# Reading a nanobody interface on a Paraburkholderia peptide synthase

The target is a siderophore-related non-ribosomal peptide synthase from Paraburkholderia, possibly just one domain of it. The binder is a nanobody, numbered sequentially along its chain.

Target sequence: MNGEVTELRDHAFARAAEANAHKDAESTELSAAIRCEAATRARVAISHQRLLRQRALVHGLAVGGVDQSFARHCLQGLEDSFHALSLIWEMRLHKLDALLDSEAR

Starting nanobody: QVQLQESGGGLVQPGGSLRLSCSASGSTSRIIGMGWYRQALGKQRELVANIPLSGELNYIDSVKGRFTISRDNAKNMVYLQMNSLKPEDTAVYFCNAEAISAYGSSGTEHYWGQGTQVTVSS

The predicted pose of the binder on its target:
Amino acid sequence: MNGEVTELRDHAFARAAEANAHKDAESTELSAAIRCEAATRARVAISHQRLLRQRALVHGLAVGGVDQSFARHCLQGLEDSFHALSLIWEMRLHKLDALLDSEAR
Amino acid sequence: QVQLQESGGGLVQPGGSLRLSCSASGSTSRIIGMGWYRQALGKQRELVANIPLSGELNYIDSVKGRFTISRDNAKNMVYLQMNSLKPEDTAVYFCNAEAISAYGSSGTEHYWGQGTQVTVSS
């Protein structure tokens, strides 16, 4: 997963360099898209990790017969946050793919 | 859509080793984790190991120290090295990928391979 994104960034930098003799503005847009995707990806990873840990906590409380109502409330908040970040990340992946496709053409 | 293909299963004696491989293809950029599950006859499918986007490797206790999950991002491959195999490890092993849902859908989607049989017996 991380290698695929890294390969896209490597290819984007190579293609931006080839076009650099033509347009600085286009190179800047691609570079910004790469940074935005990477920053959002990092936030998604952190949010997903928190979600996984909270799911494990809820499961452990349920197996132990302990009241999990507060933990489930917190889980819902983490799921909502993860969903919001995922939507942003999907949009940034879409933008990056479109820029890489237009560079290849 | 993500397509997963497992390989590397087989019959092995107790104490032996196997290496499972899984290749991912299709829309792989949305993947946030990959891993291995197993299902023994008459039992529920259970997590064995996974690599989430964070990189924090997760194993169930019964395989810790014996199994190693790893990923080759350049090849979109995930591996499970299984050492010191025991009869209780006998199961169908499934590769799994978790990906964010596309285009405003909530939650994540899980994709599964066809499964590969691992049999540990004398």
């Amino acid at each position: 997963m991380n290698g695929e994104v890294t390969e896209l960034r490597d290819h984007a930098f190579a293609r931006a360099a080839e076009a650099n003799a033509h347009k600085d503005a286009e190179s800047t847009e691609l570079s910004a898209a790469i940074r935005c995707e990477a920053a959002t990806r990092a936030r998604v990873a952190i949010s997903h990790q928190r979600l996984l840990r909270q799911r494990a906590l809820v499961h452990g409380l349920a197996v132990g017969g302990v009241d999990q109502s507060f933990a489930r409330h917190c889980l819902q908040g983490l799921e909502d946050s993860f969903h919001a970040l995922s939507l942003i990340w999907e949009m940034r992946l879409h933008k990056l793919d479109a820029l890489l496709d237009s560079e290849a053409r | 859509q993500v397509q997963l293909q497992e390989s590397g299963g087989g019959l092995v004696q107790p104490g032996g080793s196997l290496r499972l491989s899984c290749s991912a293809s299709g829309s792989t950029s949305r993947i946030i984790g990959m891993g291995w599950y197993r299902q023994a006859l008459g039992k529920q499918r259970e997590l064995v190991a996974n690599i989430p986007l964070s990189g924090e490797l997760n194993y169930i206790d019964s395989v810790k120290g014996r199994f190693t999950i790893s990923r080759d991002n350049a090849k979109n491959m995930v591996y499970l090295q299984m050492n010191s195999l025991k009869p209780e490890d006998t199961a169908v092993y499934f590769c799994n990928a978790e990906a964010i849902s596309a285009y405003g859908s909530s939650g994540t989607e899980h994709y599964w391979g066809q499964g590969t049989q691992v049999t540990v017996s004398s």

The site is helical, mixing the target's ring-bearing H48, F82 and W89 with polar Q49, R53 and E90. All three nanobody loops, CDR1, CDR2 and CDR3, reach it. Every structure and binding outcome here comes from computation, with nothing measured. Each variant mutates the baseline, the best design so far.

## 1. S106T

Problem: What does an extra methyl group do at S106 in the binder's CDR3?

Solution: The variant ranks about the same, so the baseline stays. Serine only grazes target H83, and threonine finds no steady partner as the pose shifts.

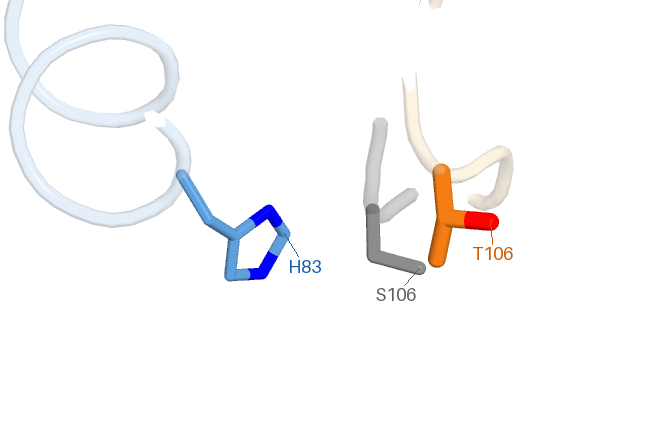
S106T near target H83, with the old side chain gray, the new one orange and target residues blue. These views use one predicted model apiece and draw its polar contacts as dashes; only those that persist from model to model count as bonds in the text.

## 2. I100A

Problem: How does the binder respond to shortening I100 in CDR3 to alanine?

Solution: It ranks far worse. Isoleucine packs against target S86, W89 and E90, while the alanine variant cannot be placed reliably. A lone methyl probably leaves too much of that surface uncovered.

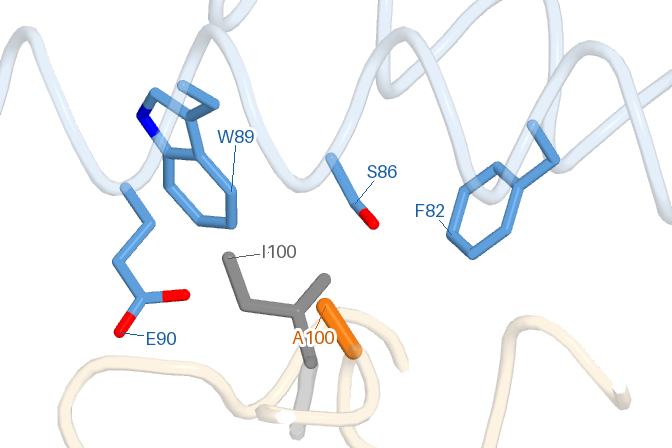
I100A with target F82, S86, W89 and E90.

## 3. L53Q

Problem: What happens when the binder's L53, in CDR2, becomes glutamine?

Solution: The calculation strongly disfavors it. Leucine rests on target A45 and W89, and with glutamine the docking becomes uncertain. A polar amide is likely a poor partner for these nonpolar side chains.

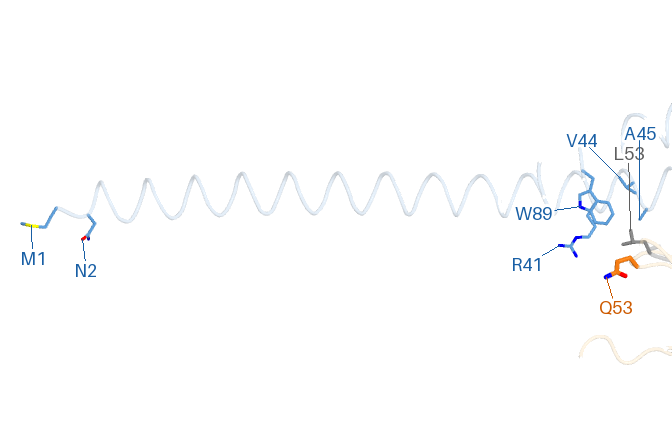
L53Q with target R41, V44, A45 and W89 among the residues shown.

## 4. T28K

Problem: What does lysine do in place of the binder's T28 in CDR1?

Solution: The variant underperforms in silico. Threonine has no steady target contact, yet lysine leaves the pose in doubt. The contacts do not explain why.

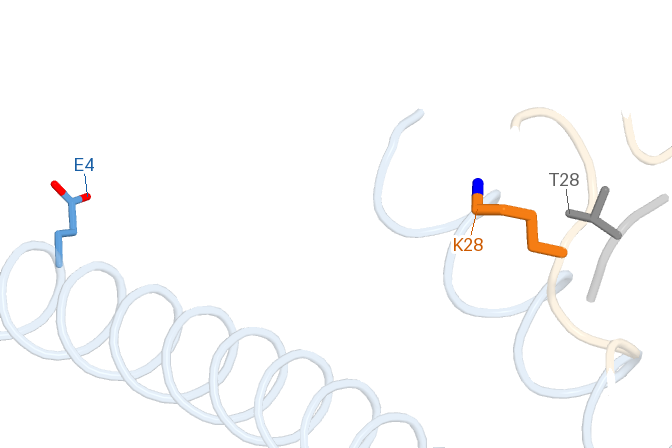
T28K near target E4.

## 5. I32L+T108S

Problem: How does the binder fare with leucine at CDR1 position 32 and serine at CDR3 position 108?

Solution: It ranks better, and both mutations enter the baseline. Position 32 still packs on target H48, F82 and W89, and position 108 on F82. The pose shifts, adding packing of binder P52 on target L52 and binder E98 on target H48. The loops may settle more snugly, but neither mutation can be credited alone.

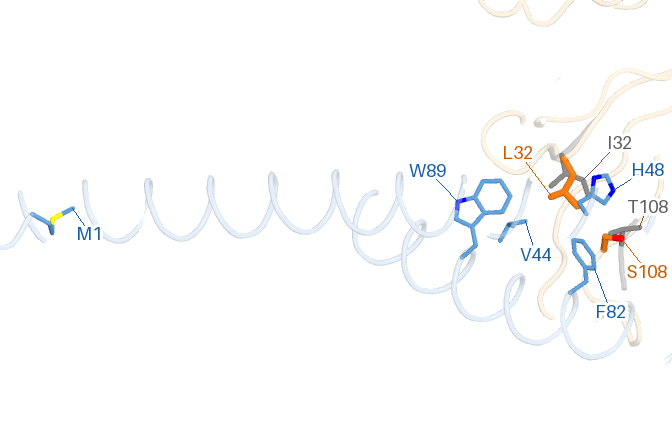
I32L+T108S with target V44, H48, F82 and W89 among the residues shown.

## 6. L53M+S54I

Problem: What follows from putting methionine and isoleucine side by side in the binder's CDR2?

Solution: The predicted effect is strongly negative, and no dependable pose emerges. In the baseline, binder L53 packs on target A45, while binder S54 both packs against and hydrogen-bonds to target Q49. Isoleucine lacks a hydroxyl for such bonding, though methionine may share the blame.

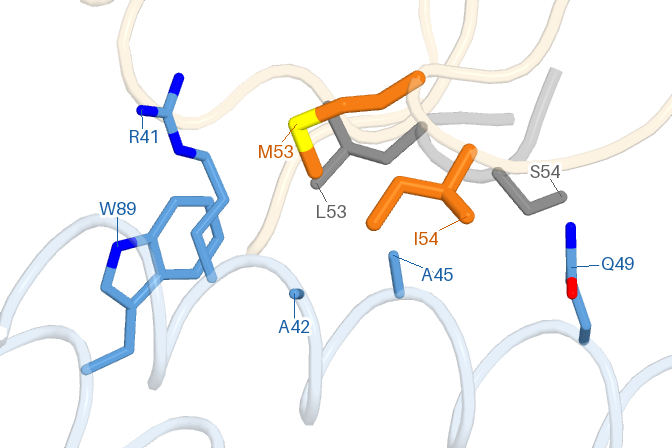
L53M+S54I with target R41, A42, A45, Q49 and W89.

## 7. L32V+I100T

Problem: What if the binder takes smaller side chains at both 32 in CDR1 and 100 in CDR3?

Solution: The pair underperforms badly in silico, with no trustworthy placement. Binder L32 covers target H48, F82 and W89, and binder I100 covers S86, W89 and E90. Shrinking both plausibly strips nonpolar contact from around W89, but their separate effects are unknown.

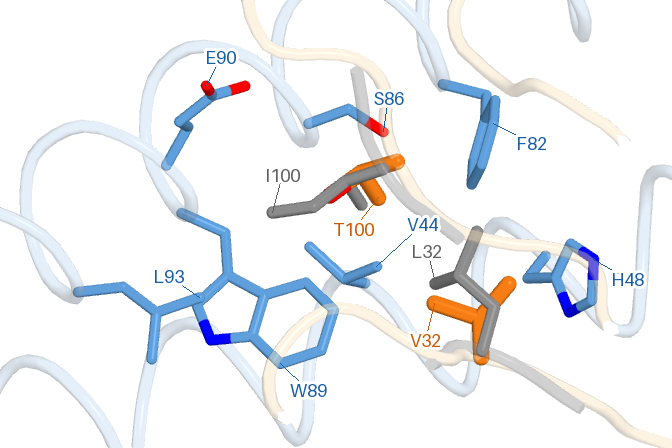
L32V+I100T laid onto the baseline pose, with target H48, F82, S86, W89 and E90 among the residues shown.

## 8. S105R

Problem: How does arginine behave in place of the binder's S105 in CDR3?

Solution: The predicted effect is neutral, and serine stays. Its backbone hydrogen bond to target H83 gives way to a glancing contact, suggesting that this bond contributes little.

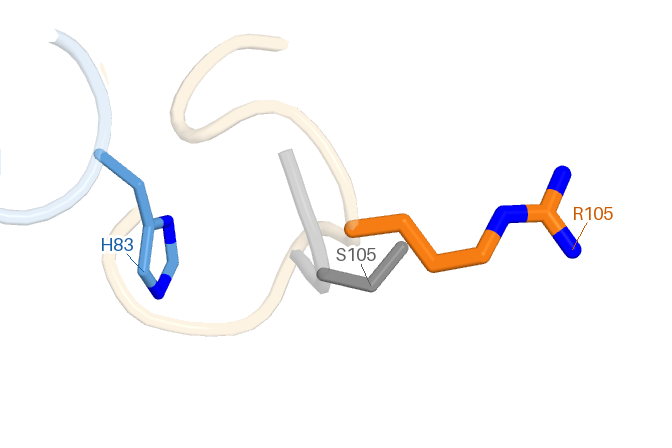
S105R beside target H83.

## 9. N58V

Problem: What comes of exchanging the binder's N58, in CDR2, for valine?

Solution: The variant ranks worse. Asparagine brushes target Q49, whereas valine packs on target L52. Binder N50 also reaches that leucine, and binder E46 hydrogen-bonds to target H59. However, target Q49 loses its packing with binder S54 and its hydrogen bond with binder E56, which may outweigh the additions.

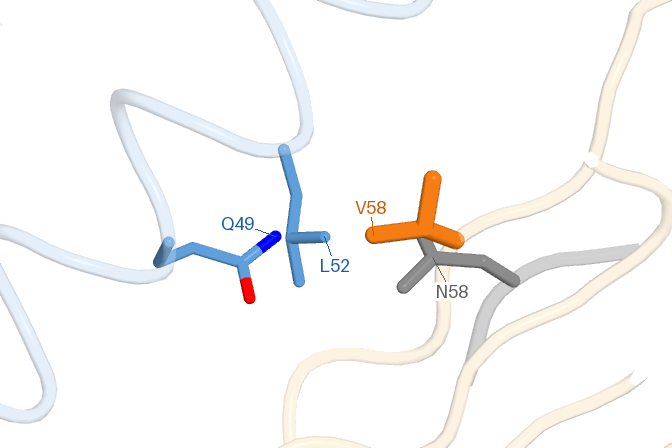
N58V with target Q49 and L52.

## 10. I100M

Problem: How does methionine compare with isoleucine at the binder's CDR3 position 100?

Solution: It is heavily disfavored by the calculation. Methionine touches the same target S86, W89 and E90, but binder P52 leaves target L52 and binder S108 leaves target F82. Taken with the alanine result, this suggests that isoleucine's branched shape matters as well as its bulk.

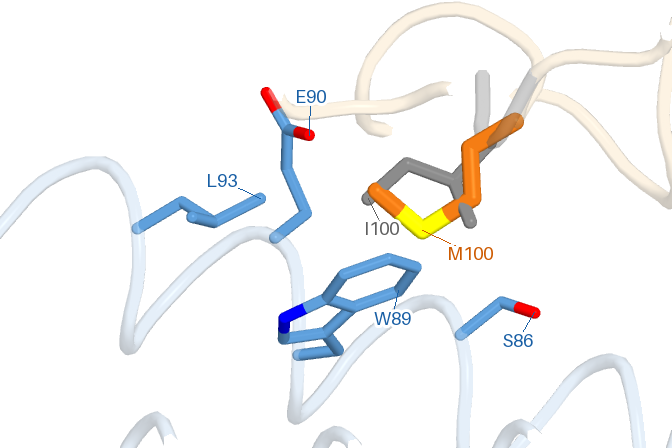
I100M with target S86, W89, E90 and L93.

## 11. S29R

Problem: What does arginine do at the binder's S29 in CDR1?

Solution: The variant outperforms the baseline in silico and replaces it. Serine only skims target W89 and L93, while arginine packs on L93 and forms a salt bridge with target D97. Its long stem and charged tip seem to suit this pair, even though binder P52 loses its packing on target L52.

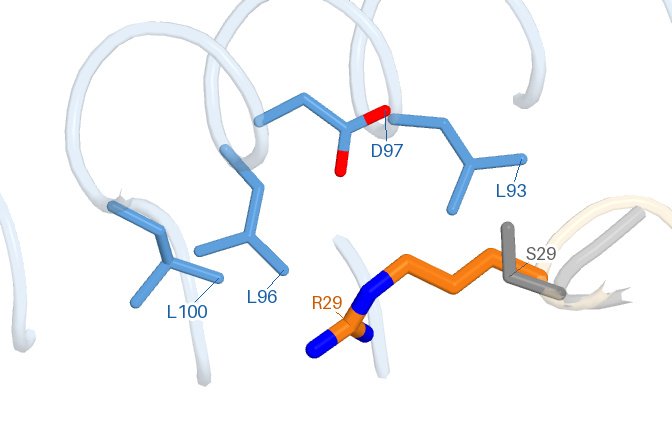
S29R with target L93, L96, D97 and L100.

## 12. P52L

Problem: What happens when the binder's P52, in CDR2, becomes leucine?

Solution: The predicted effect is strongly positive, and the mutation is carried forward. Proline makes only faint contact with target H48, Q49 and L52. Leucine packs on the latter two, and binder S54 gains packing on target A45. The longer nonpolar side chain probably fills space that proline's ring leaves open.

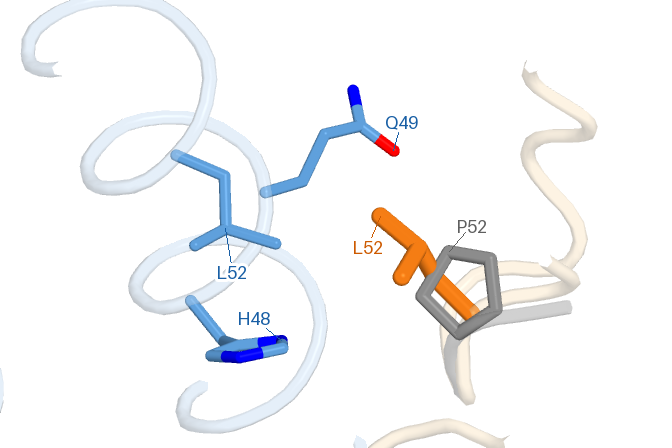
Binder P52L with target H48, Q49 and L52.

## 13. S108I

Problem: How does isoleucine fare at the binder's S108 in CDR3?

Solution: The calculation disfavors it. Both residues pack on target F82, but binder E98 now loses its packing on target H48, and binder I100 on target S86. The extra bulk may nudge neighboring CDR3 residues out of place.

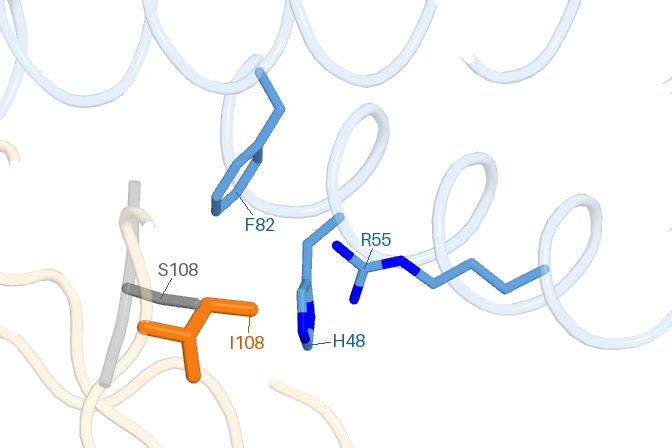
S108I with target H48, R55 and F82.

## 14. S105M

Problem: What is the effect of methionine at the binder's CDR3 position 105?

Solution: The ranking hardly moves, and the baseline stands. Serine and methionine alike just graze target L87. As with arginine, a longer side chain appears to find little to hold here.

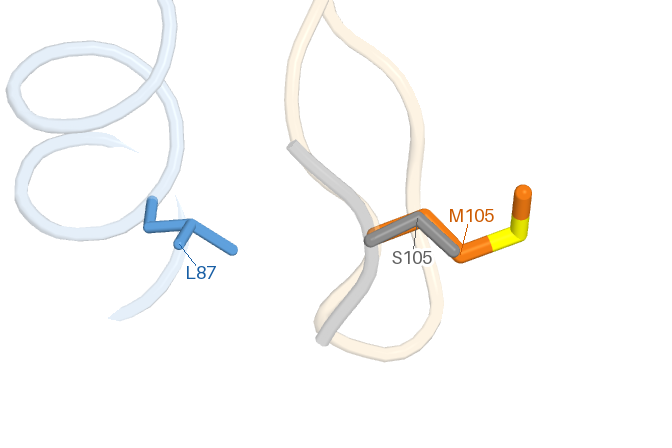
S105M near target L87.

## 15. L52F+E56R

Problem: What do phenylalanine at 52 and arginine at 56 do together in the binder's CDR2?

Solution: The variant ranks far worse. Phenylalanine adds target H48 to its contacts with Q49 and L52. Arginine keeps the hydrogen bond to target Q49, but puts a positive charge beside target R53, where glutamate makes a salt bridge. Binder L53 also loses packing on target W89, and binder S54 on A45 and Q49. Repulsion and crowding are both plausible causes, and this variant cannot separate them.

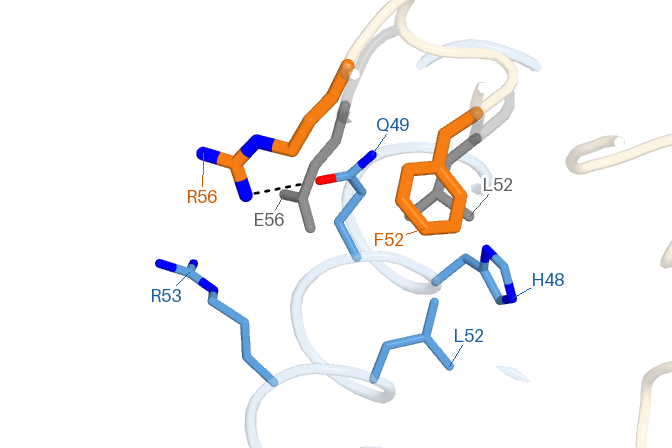
Binder L52F+E56R with target H48, Q49, L52 and R53.

## 16. A102V

Problem: What happens when the binder's A102, in CDR3, grows to valine?

Solution: The calculation shows no clear preference, so alanine remains. Valine turns a light touch on target E90 into packing on L87 and E90. Meanwhile binder L32 loses target W89 and binder S106 loses target H83, so the changes may cancel.

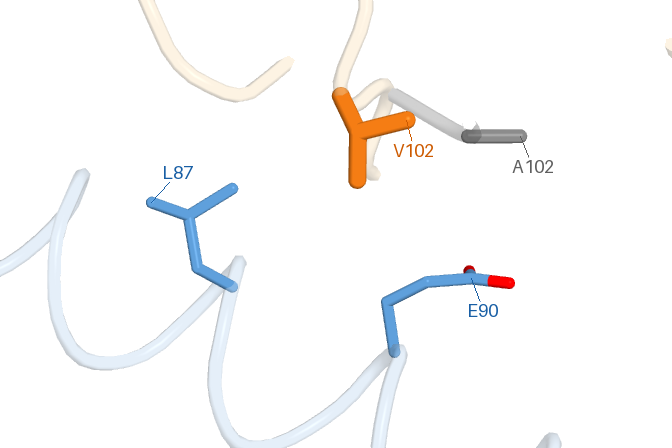
A102V with target L87 and E90.

## 17. G107P

Problem: How does the binder's CDR3 respond to rigid proline in place of flexible G107?

Solution: The variant performs about equally in silico and is not adopted. Glycine's backbone hydrogen bond to target S86 gives way to packing on target F82 and H83. Binder R30 gains a salt bridge with target D97, while binder I100 loses target S86 and binder S106 loses target H83. This looks like an even trade.

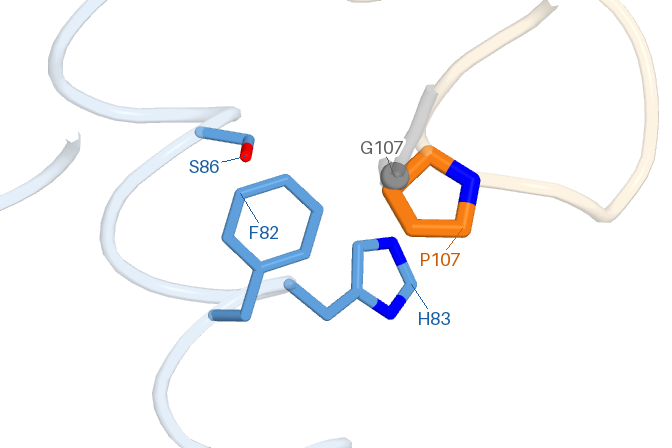
G107P with target F82, H83 and S86.

## 18. G104K

Problem: What does lysine do at the binder's G104 in CDR3?

Solution: The predicted effect is negligible, and glycine stays. A marginal contact with target L87 becomes one with target H83. Binder R30 pairs with target D97, perhaps offsetting the packing lost between binder L32 and target W89 and between binder S106 and target H83.

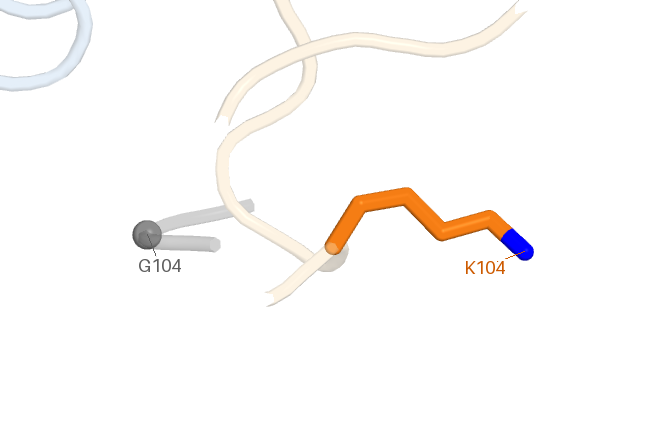
G104K with the old binder laid onto the new pose and no target residue close enough to draw.

## 19. L32F

Problem: How does an aromatic ring fare at the binder's L32 in CDR1?

Solution: It ranks far worse. Phenylalanine retains target H48, F82 and W89, but packing disappears between binder S54 and target Q49, binder S106 and target H83, and binder S108 and target F82. The ring is probably too large, prying the other loops away.

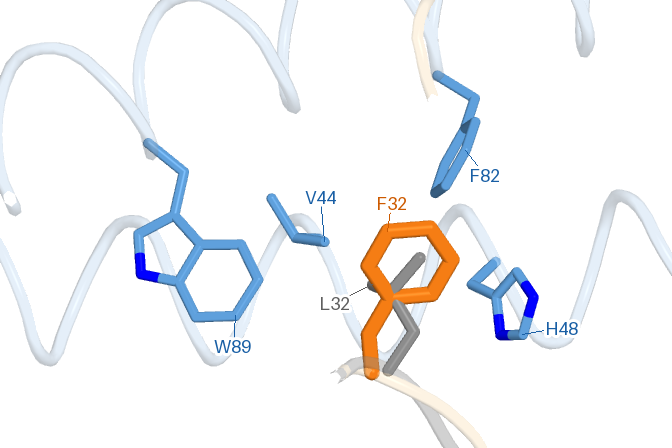
L32F with target V44, H48, F82 and W89.

## What this target wants from a binder

The best design carries S29R+I32L+P52L+T108S. It ranks far better than the start, and its predicted interface is confident.

Final nanobody: QVQLQESGGGLVQPGGSLRLSCSASGSTRRILGMGWYRQALGKQRELVANILLSGELNYIDSVKGRFTISRDNAKNMVYLQMNSLKPEDTAVYFCNAEAISAYGSSGSEHYWGQGTQVTVSS

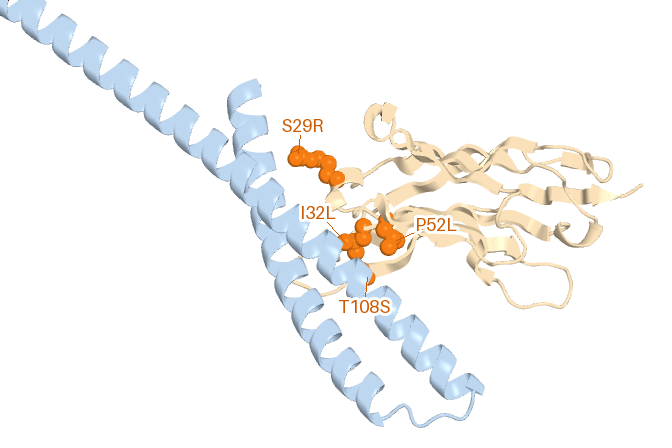
The final complex, with the target pale blue, the binder pale orange and side chains that differ from the start as orange spheres.

The predictions favor a core of medium-sized, branched nonpolar side chains. Binder L32, L53 and I100 gather around target W89, with L32 also covering target H48 and F82. Binder L52 extends this packing to target Q49 and L52.

Around that core, the models favor matched polar partners. Binder R29 pairs with target D97, binder R30 with target E90, and binder E56 with target R53. Binder S54 and E56 hydrogen-bond to target Q49, and binder E98 to target H48, although these pairings are not tested singly. A small residue suits binder position 108, beside target F82.

The calculations disfavor shrinking or unbranching binder I100, a polar amide at 53, an aromatic ring at 32, bulk at 108, lysine at 28 and valine at 58. A positive charge facing target R53 is also suspect. The mutations tried at binder positions 102 and 104 to 107 change little. Throughout, a new contact is best judged alongside whatever it displaces elsewhere.